User: The target is a gamma carbonic anhydrase family protein from Pseudomonadota.

Target sequence: SHHSPYNKAGYPTLIGEGVTVGHGCIIHACSIGDYSLIGMGACILDGARVERHGFVSAGAVVGPGKVVGEGELWVGNPARPARTLSDKEIESLHYSADHYVRLKD

Starting nanobody, numbered sequentially along the chain: QVQLQESGGGLVQPGGSLRLSCAASGFTSGITDMRWYRQAPGEEREFVAFIDLDDGGTNYADSVKGRFTISRDNGKNTLYLQMNSLKPEDTAVYFCVARRPGGRNSWGQGTQVTVSS

Computed backbone of the complex, before any changes:
Amino acid sequence: SHHSPYNKAGYPTLIGEGVTVGHGCIIHACSIGDYSLIGMGACILDGARVERHGFVSAGAVVGPGKVVGEGELWVGNPARPARTLSDKEIESLHYSADHYVRLKD
Amino acid sequence: QVQLQESGGGLVQPGGSLRLSCAASGFTSGITDMRWYRQAPGEEREFVAFIDLDDGGTNYADSVKGRFTISRDNGKNTLYLQMNSLKPEDTAVYFCVARRPGGRNSWGQGTQVTVSS
Repeated sequence: SHHSPYNKAGYPTLIGEGVTVGHGCIIHACSIGDYSLIGMGACILDGARVERHGFVSAGAVVGPGKVVGEGELWVGNPARPARTLSDKEIESLHYSADHYVRLKD
Repeated sequence: QVQLQESGGGLVQPGGSLRLSCAASGFTSGITDMRWYRQAPGEEREFVAFIDLDDGGTNYADSVKGRFTISRDNGKNTLYLQMNSLKPEDTAVYFCVARRPGGRNSWGQGTQVTVSS
């Protein structure tokens, strides 16, 4: 086994399968779970976690060590949960991941 | 482990008020936020209210804004949900939830709120 300073500090950047990231995001030393969506211009600060199907709204700032829970929509600066995603919205996250070419728009 | 015990539910007429309480016990260190969720029969659990334990900031689902207030008594391990102007649509089992950085939610057993004439 091997260690890096980032792994020992608990702040590697880990991005899961099917994650959609909008333009202009700052993603550093955090983990982002599968099929999450990070809106344009959002910031995910050190030690934060976005769980599977987490949705961080455009321009939102997820503070250090905060956890965007599975299937939660987080908005604002500082970002806070605003609601649970519907089943249809979850389906849309998977559709976006499968058609990633649209993210270049 | 943290144990969460909700209380304060009951039957109330439309337009009425209830205050839910959630007592936290056991290992409570490391909890970053607490929330209320609710679940109506045949539906999935839905977010109701949130409080950040570091800065005290709150947020609410649109369906309850202006009617519900989440709060916590510093120095006590109790979370509250003040529910005013209750509607039949608020009928549900209400759950208290605590979160840690490890991503695991701790859920209470729920308390029933029924809004009916």

All structures and binding effects here come from computation rather than measurement.

How does the binder fare with Gly57Ile + Arg99Lys?

Advisor: The pair is predicted to be harmless but no real help, so the starting design remains the incumbent. In CDR2, Ile57 rests against target Arg80, which glycine only grazes. In CDR3, position 99 trades a salt bridge with target Glu51 for packing against Val67, while binder Asn105 gains hydrogen bonds to target Arg49 and Glu51. The gains and losses may cancel.

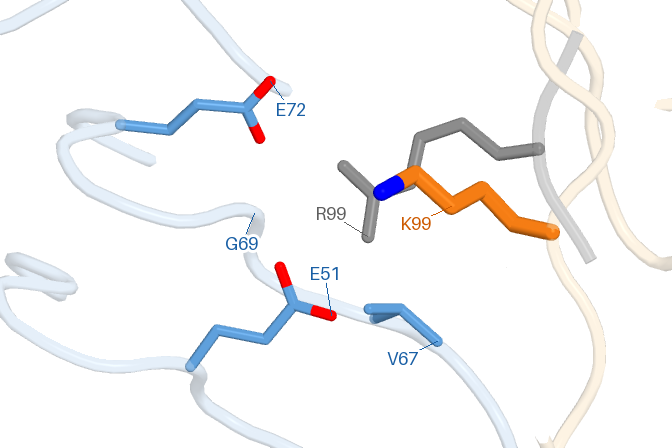
Arg99Lys near target Glu51, Val67, Gly69 and Glu72, with the old side chain gray, the new one orange and target residues blue. Here and below, any dashes link polar atoms that lie close in one sampled model; some don't hold up in repeat predictions, and the text doesn't count them.

User: What about Asp54Ala + Asn59Tyr in CDR2?

Advisor: This mutant is expected to be a much weaker binder. In the incumbent, Asp54 forms a salt bridge with target Lys66, and Asn59 lies against target Arg80 while hydrogen-bonding to the Pro81 backbone. Alanine has no charge, and tyrosine may be too large for that hydrogen bond, but the mutant cannot be placed reliably enough to tell.

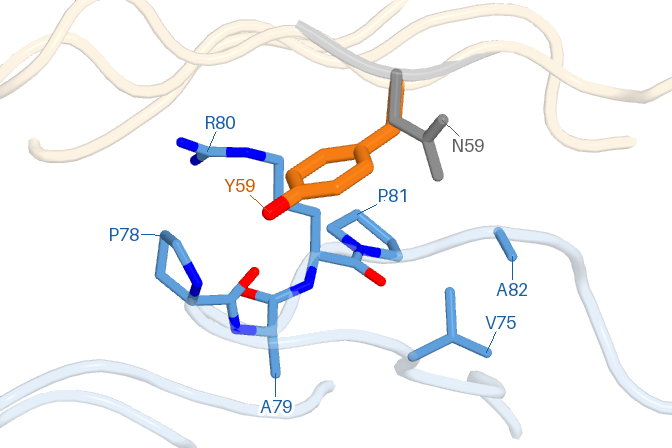
Asn59Tyr laid onto the incumbent's pose, near target Arg80, Pro81 and Ala82.

User: And Phe50Leu + Asp55Gly?

Advisor: The calculation strongly disfavors it and finds no dependable binding position. Binder Phe50, in CDR2, offers a flat ring to target Arg80 and Pro81, while binder Asp55 pairs with Arg80's charge. Losing both ring and acid plausibly loosens the hold on that arginine.

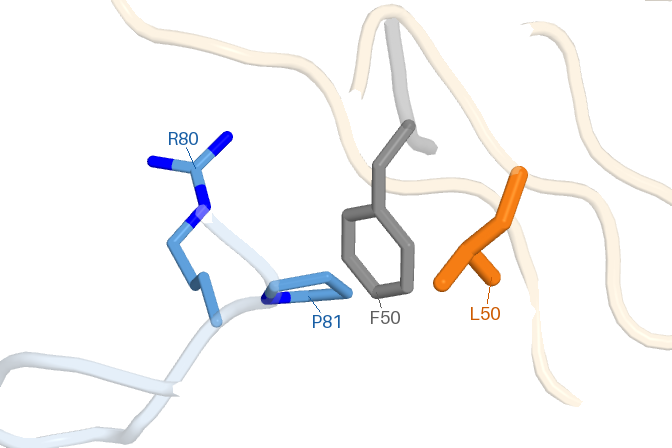
Phe50Leu beside target Arg80 and Pro81.

User: What does Asp52His + Asp54Phe do?

Advisor: It is far inferior by the score. Both CDR2 aspartates form salt bridges with target Lys66, and Asp52 also reaches Arg80. The mutant's placement is uncertain, but bulky, largely uncharged rings seem poor partners for this positive patch.

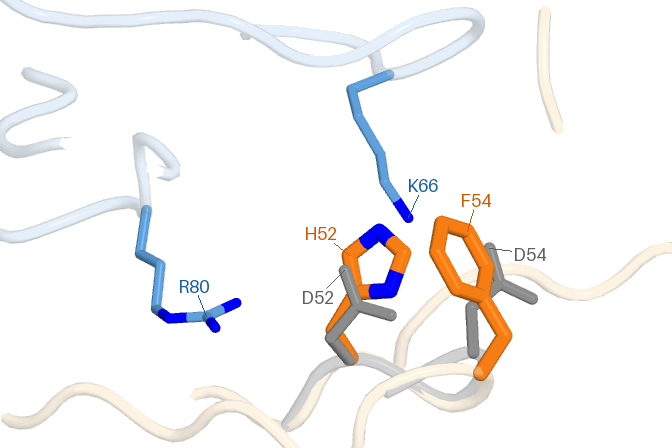
Asp52His + Asp54Phe laid onto the incumbent's pose, near target Lys66 and Arg80.

User: How about Phe50Gln + Pro101Glu?

Advisor: These substitutions are predicted to be very harmful, leaving no trustworthy model of the complex. Glutamine lacks the ring that covers target Arg80 and Pro81. Glutamate puts a charge where CDR3's rigid proline brushes the hydrophobic target Val67. Either could be responsible.

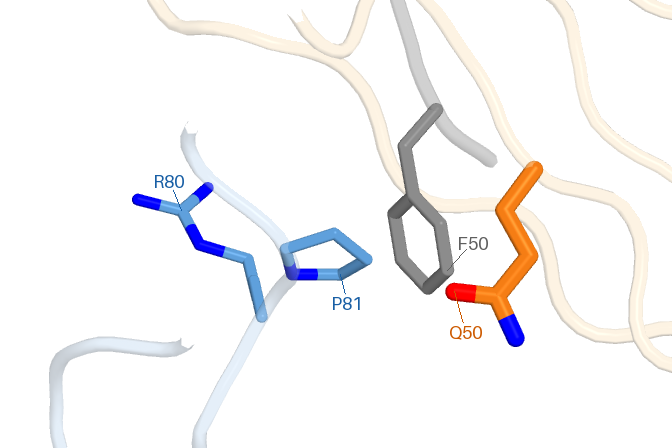
Phe50Gln next to target Arg80 and Pro81.

User: What happens with Asp55Tyr + Gly102Leu?

Advisor: A much weaker binder is expected, and its orientation is unresolved. Tyrosine cannot reproduce Asp55's salt bridge with target Arg80. Leucine may also crowd or stiffen CDR3, where Gly102 just reaches target Arg49.

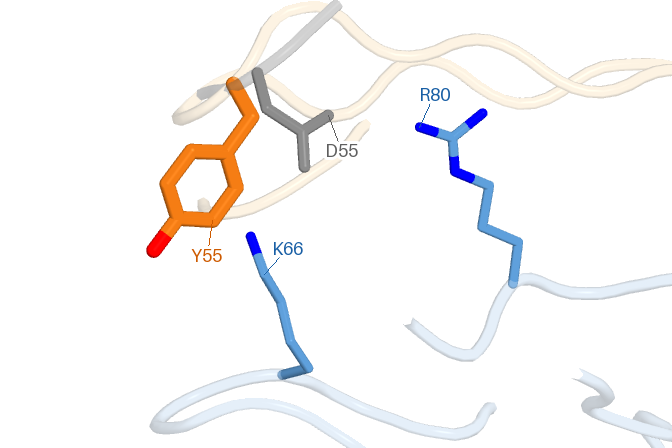
Asp55Tyr near target Lys66 and Arg80.

User: And Asp55Gln + Asn59Pro?

Advisor: By the score, it falls far below the incumbent. Glutamine is polar but lacks the charge that pairs with target Arg80, and proline has no donor for the hydrogen bond to the target's Pro81 backbone. With no credible complex to inspect, these explanations are inferences.

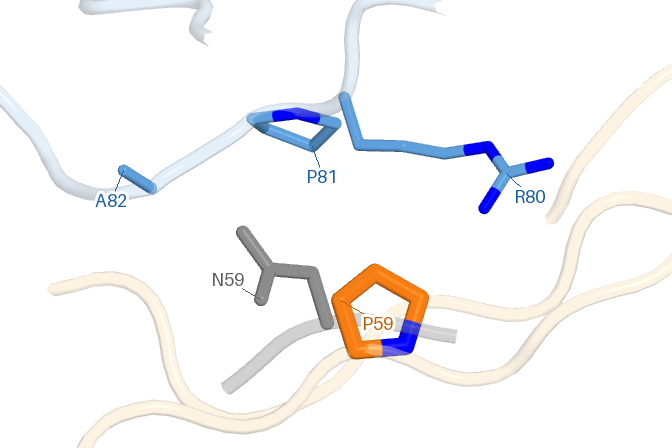
Asn59Pro beside target Arg80, Pro81 and Ala82.

User: How does Phe50Tyr + Gly57Asn compare?

Advisor: The calculation disfavors it, though less severely. Tyrosine retains the kind of ring that meets target Arg80 and Pro81, while asparagine replaces a flexible glycine at the edge of Arg80. The mutant's position is uncertain, and the old contacts do not explain the decline.

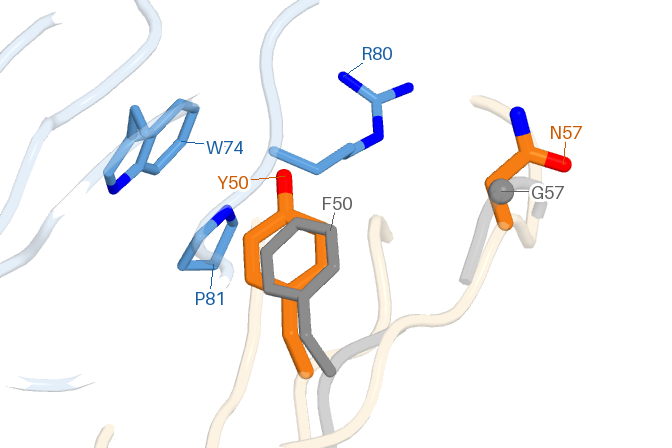
Phe50Tyr + Gly57Asn near target Trp74, Arg80 and Pro81.

User: What about Asp55Glu + Pro101Leu?

Advisor: The combination is predicted to be very harmful, with no convincing binding arrangement. Glutamate keeps the negative charge, but its extra length may misalign the salt bridge with target Arg80. Alternatively, losing proline may change the shape of CDR3 beside target Val67.

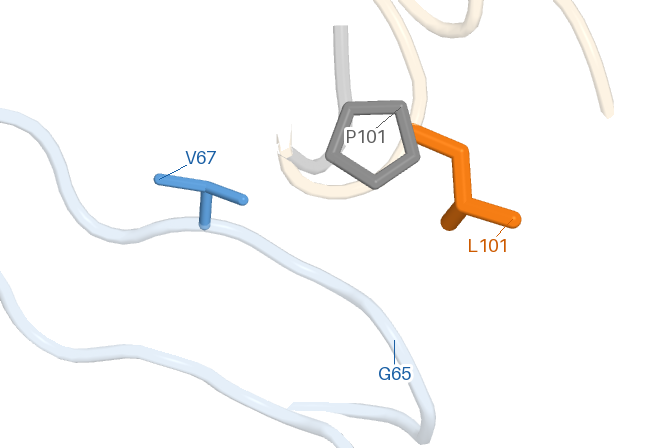
Pro101Leu laid onto the incumbent's pose, near target Gly65 and Val67.

User: And Phe50Tyr + Asn105Lys?

Advisor: This mutant is expected to be a much stronger binder, and it becomes the incumbent. Tyr50 preserves the ring contact with target Arg80 and Pro81. In CDR3, Lys105 forms a salt bridge with target Glu72, whereas asparagine has no consistent partner. Binder Arg99 leaves target Glu51 to hydrogen-bond with the Val67 backbone, and the binder's Gly102 backbone bonds to target Arg49.

Tyr50 also appears in the inferior mutant with Asn57, so its companion substitution matters. Still, neither Tyr50 nor Lys105 is tested alone.

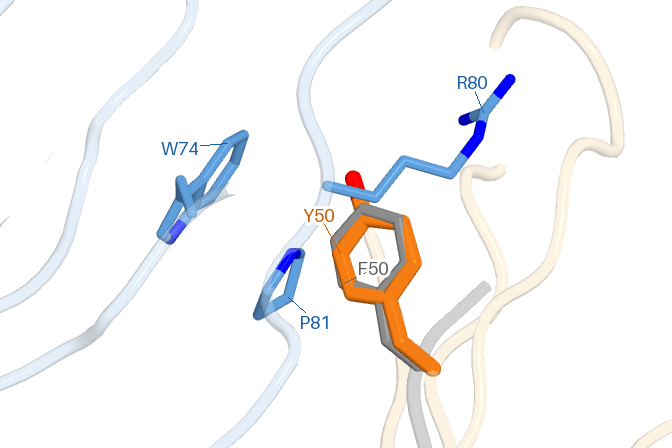
Phe50Tyr beside target Trp74, Arg80 and Pro81.

User: From there, what does Arg35Val + Asn59Lys do?

Advisor: It is strongly disfavored by the calculation. In CDR1, valine gives up Arg35's salt bridge with target Glu72, and binder Lys105 loses its own bridge to that residue. Lys59 still lies against target Arg80, but drops the hydrogen bond to Pro81 and puts like charges together. New contacts, including binder Tyr50 against target Trp74, apparently do not compensate.

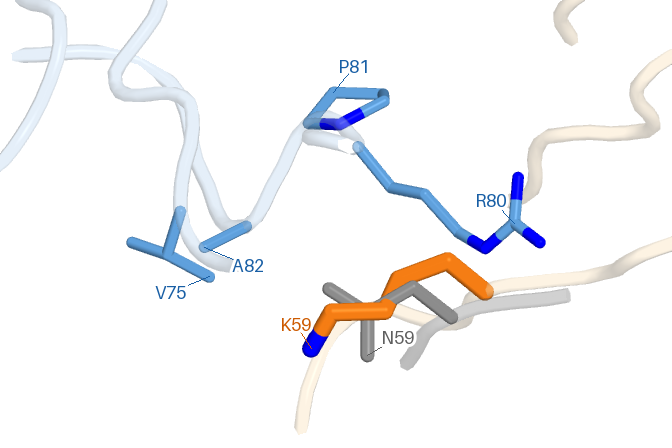
Asn59Lys near target Val75, Arg80, Pro81 and Ala82.

User: How about Asp52Met + Asp54Gly?

Advisor: This one is far inferior by the score and cannot be positioned with confidence. In the current incumbent, Asp52 bridges to target Lys66 while Asp54 only skims it. That makes the neutral Met52 the more obvious suspect, although glycine could also loosen the loop.

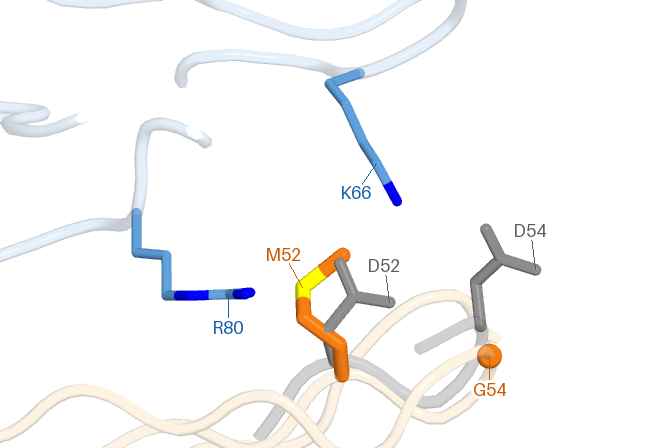
Asp52Met + Asp54Gly laid onto the incumbent's pose, near target Lys66 and Arg80.

User: And Asp52Tyr + Gly102Arg?

Advisor: Predicted binding is much weaker, and no reliable complex emerges. Tyrosine removes the charge facing target Lys66. Arginine adds bulk and a potentially repelling charge where Gly102's backbone hydrogen-bonds to target Arg49.

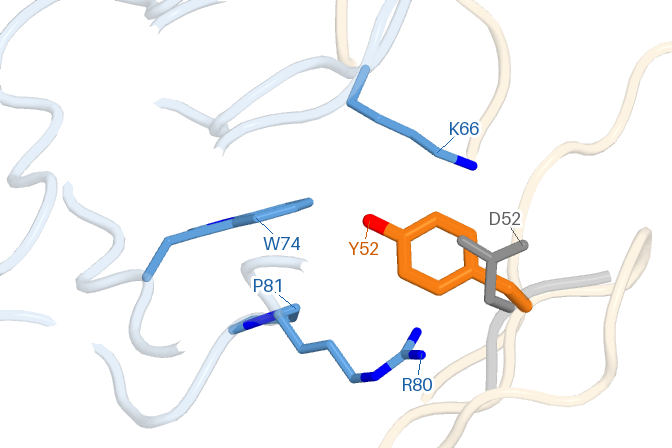
Asp52Tyr laid onto the incumbent's pose, near target Lys66, Trp74, Arg80 and Pro81.

User: What is the effect of Asp54Asn + Gly57Ser?

Advisor: The pair is predicted to be very harmful, and its binding geometry is unclear. The old contacts explain little, since Asp54 and Gly57 only graze target Lys66 and Arg80, respectively. CDR2's overall charge or shape may matter, though the earlier Ile57 mutant suggests glycine is not indispensable.

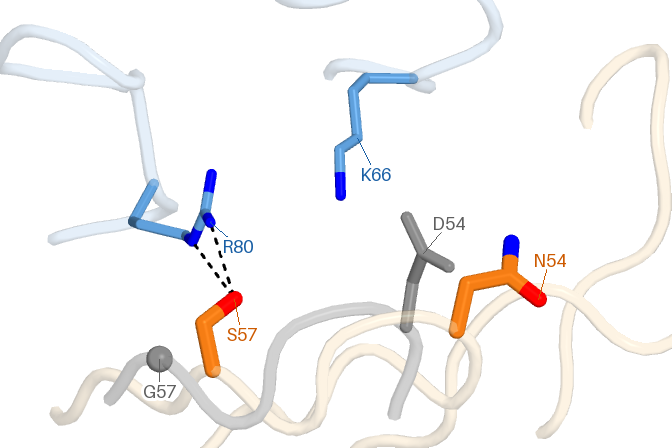
Asp54Asn + Gly57Ser near target Lys66 and Arg80.

User: What about Arg99Gly + Gly103Lys?

Advisor: The calculation favors the incumbent over this mutant. Gly99 gives up arginine's packing and hydrogen bond with target Val67, although binder Arg35 takes up a bond to that backbone. Lys103 finds no lasting partner where glycine brushes target Arg49 and Val67, and binder Gly102 loses its bond to Arg49. CDR3 seems to sit less snugly.

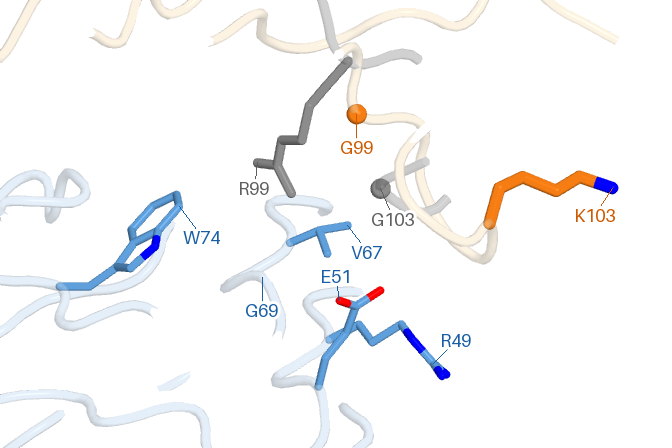
Arg99Gly + Gly103Lys near target Arg49, Glu51 and Val67.

User: And Arg35Pro + Arg99Gln?

Advisor: It is superior by the score and becomes the incumbent. Pro35 makes no regular contact, and the salt bridges from binder positions 35 and 105 to target Glu72 disappear. Gln99 stays against target Val67 without arginine's hydrogen bond. Meanwhile, binder Asp33 gains a salt bridge with target Lys66, framework Tyr37 settles against target Glu72, and framework Phe47 makes a backbone hydrogen bond with target Thr84.

Removing the long arginines may let the surfaces fit better, though neither substitution can be credited alone. Losing the Glu72 bridges is therefore unlikely to be the whole explanation for the Val35 mutant's decline.

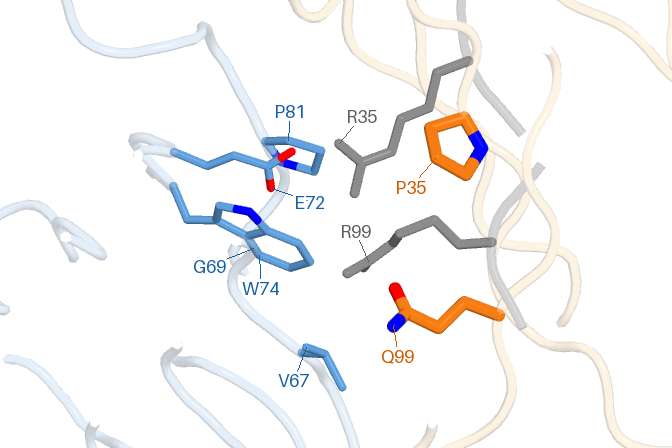
Arg35Pro + Arg99Gln near target Val67, Glu72, Trp74 and Pro81.

User: Which design is best overall, and what does this target want?

Advisor: The best carries Arg35Pro + Phe50Tyr + Arg99Gln + Asn105Lys. It has a confidently modelled interface and is expected to be a much stronger binder than the starting design.

Final sequence: QVQLQESGGGLVQPGGSLRLSCAASGFTSGITDMPWYRQAPGEEREFVAYIDLDDGGTNYADSVKGRFTISRDNGKNTLYLQMNSLKPEDTAVYFCVAQRPGGRKSWGQGTQVTVSS

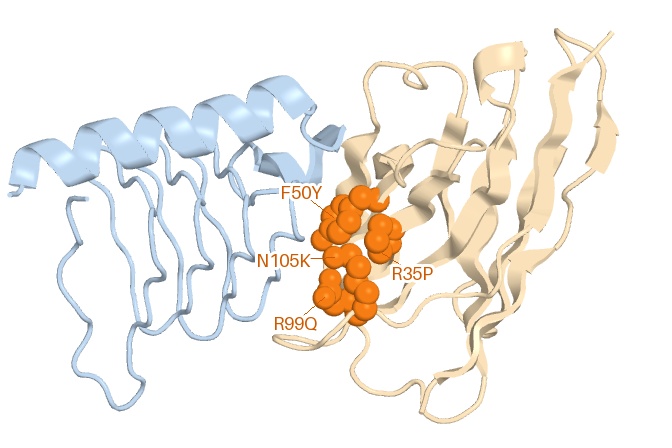
The final complex, with the target pale blue, the binder pale orange and side chains that differ from the start as orange spheres.

The predictions favor acids facing the target's positive patch: binder Asp33 and Asp52 for Lys66, and Asp55 for Arg80. They also favor aromatic rings along the target strand from Arg80 to Arg83, supplied by binder Phe47 and Tyr50, whose hydroxyl can hydrogen-bond to Lys66. Asparagine suits binder position 59, where it reaches the target's Pro81 backbone.

Target Glu72 is served by a hydrogen bond and packing from binder Tyr37, and appears not to require a salt bridge. In CDR3, the favored arrangement places Gln99 against target Val67 and Pro101 against Gly65, with glycines at 102 and 103 offering their backbones to target Arg49.

Because the substitutions come in pairs, the warnings for individual positions are tentative. The predictions argue against replacing the CDR2 aspartates, Asn59 or Pro101, removing the ring at 50, stripping the side chain from 99, or putting bulky residues at 102 and 103.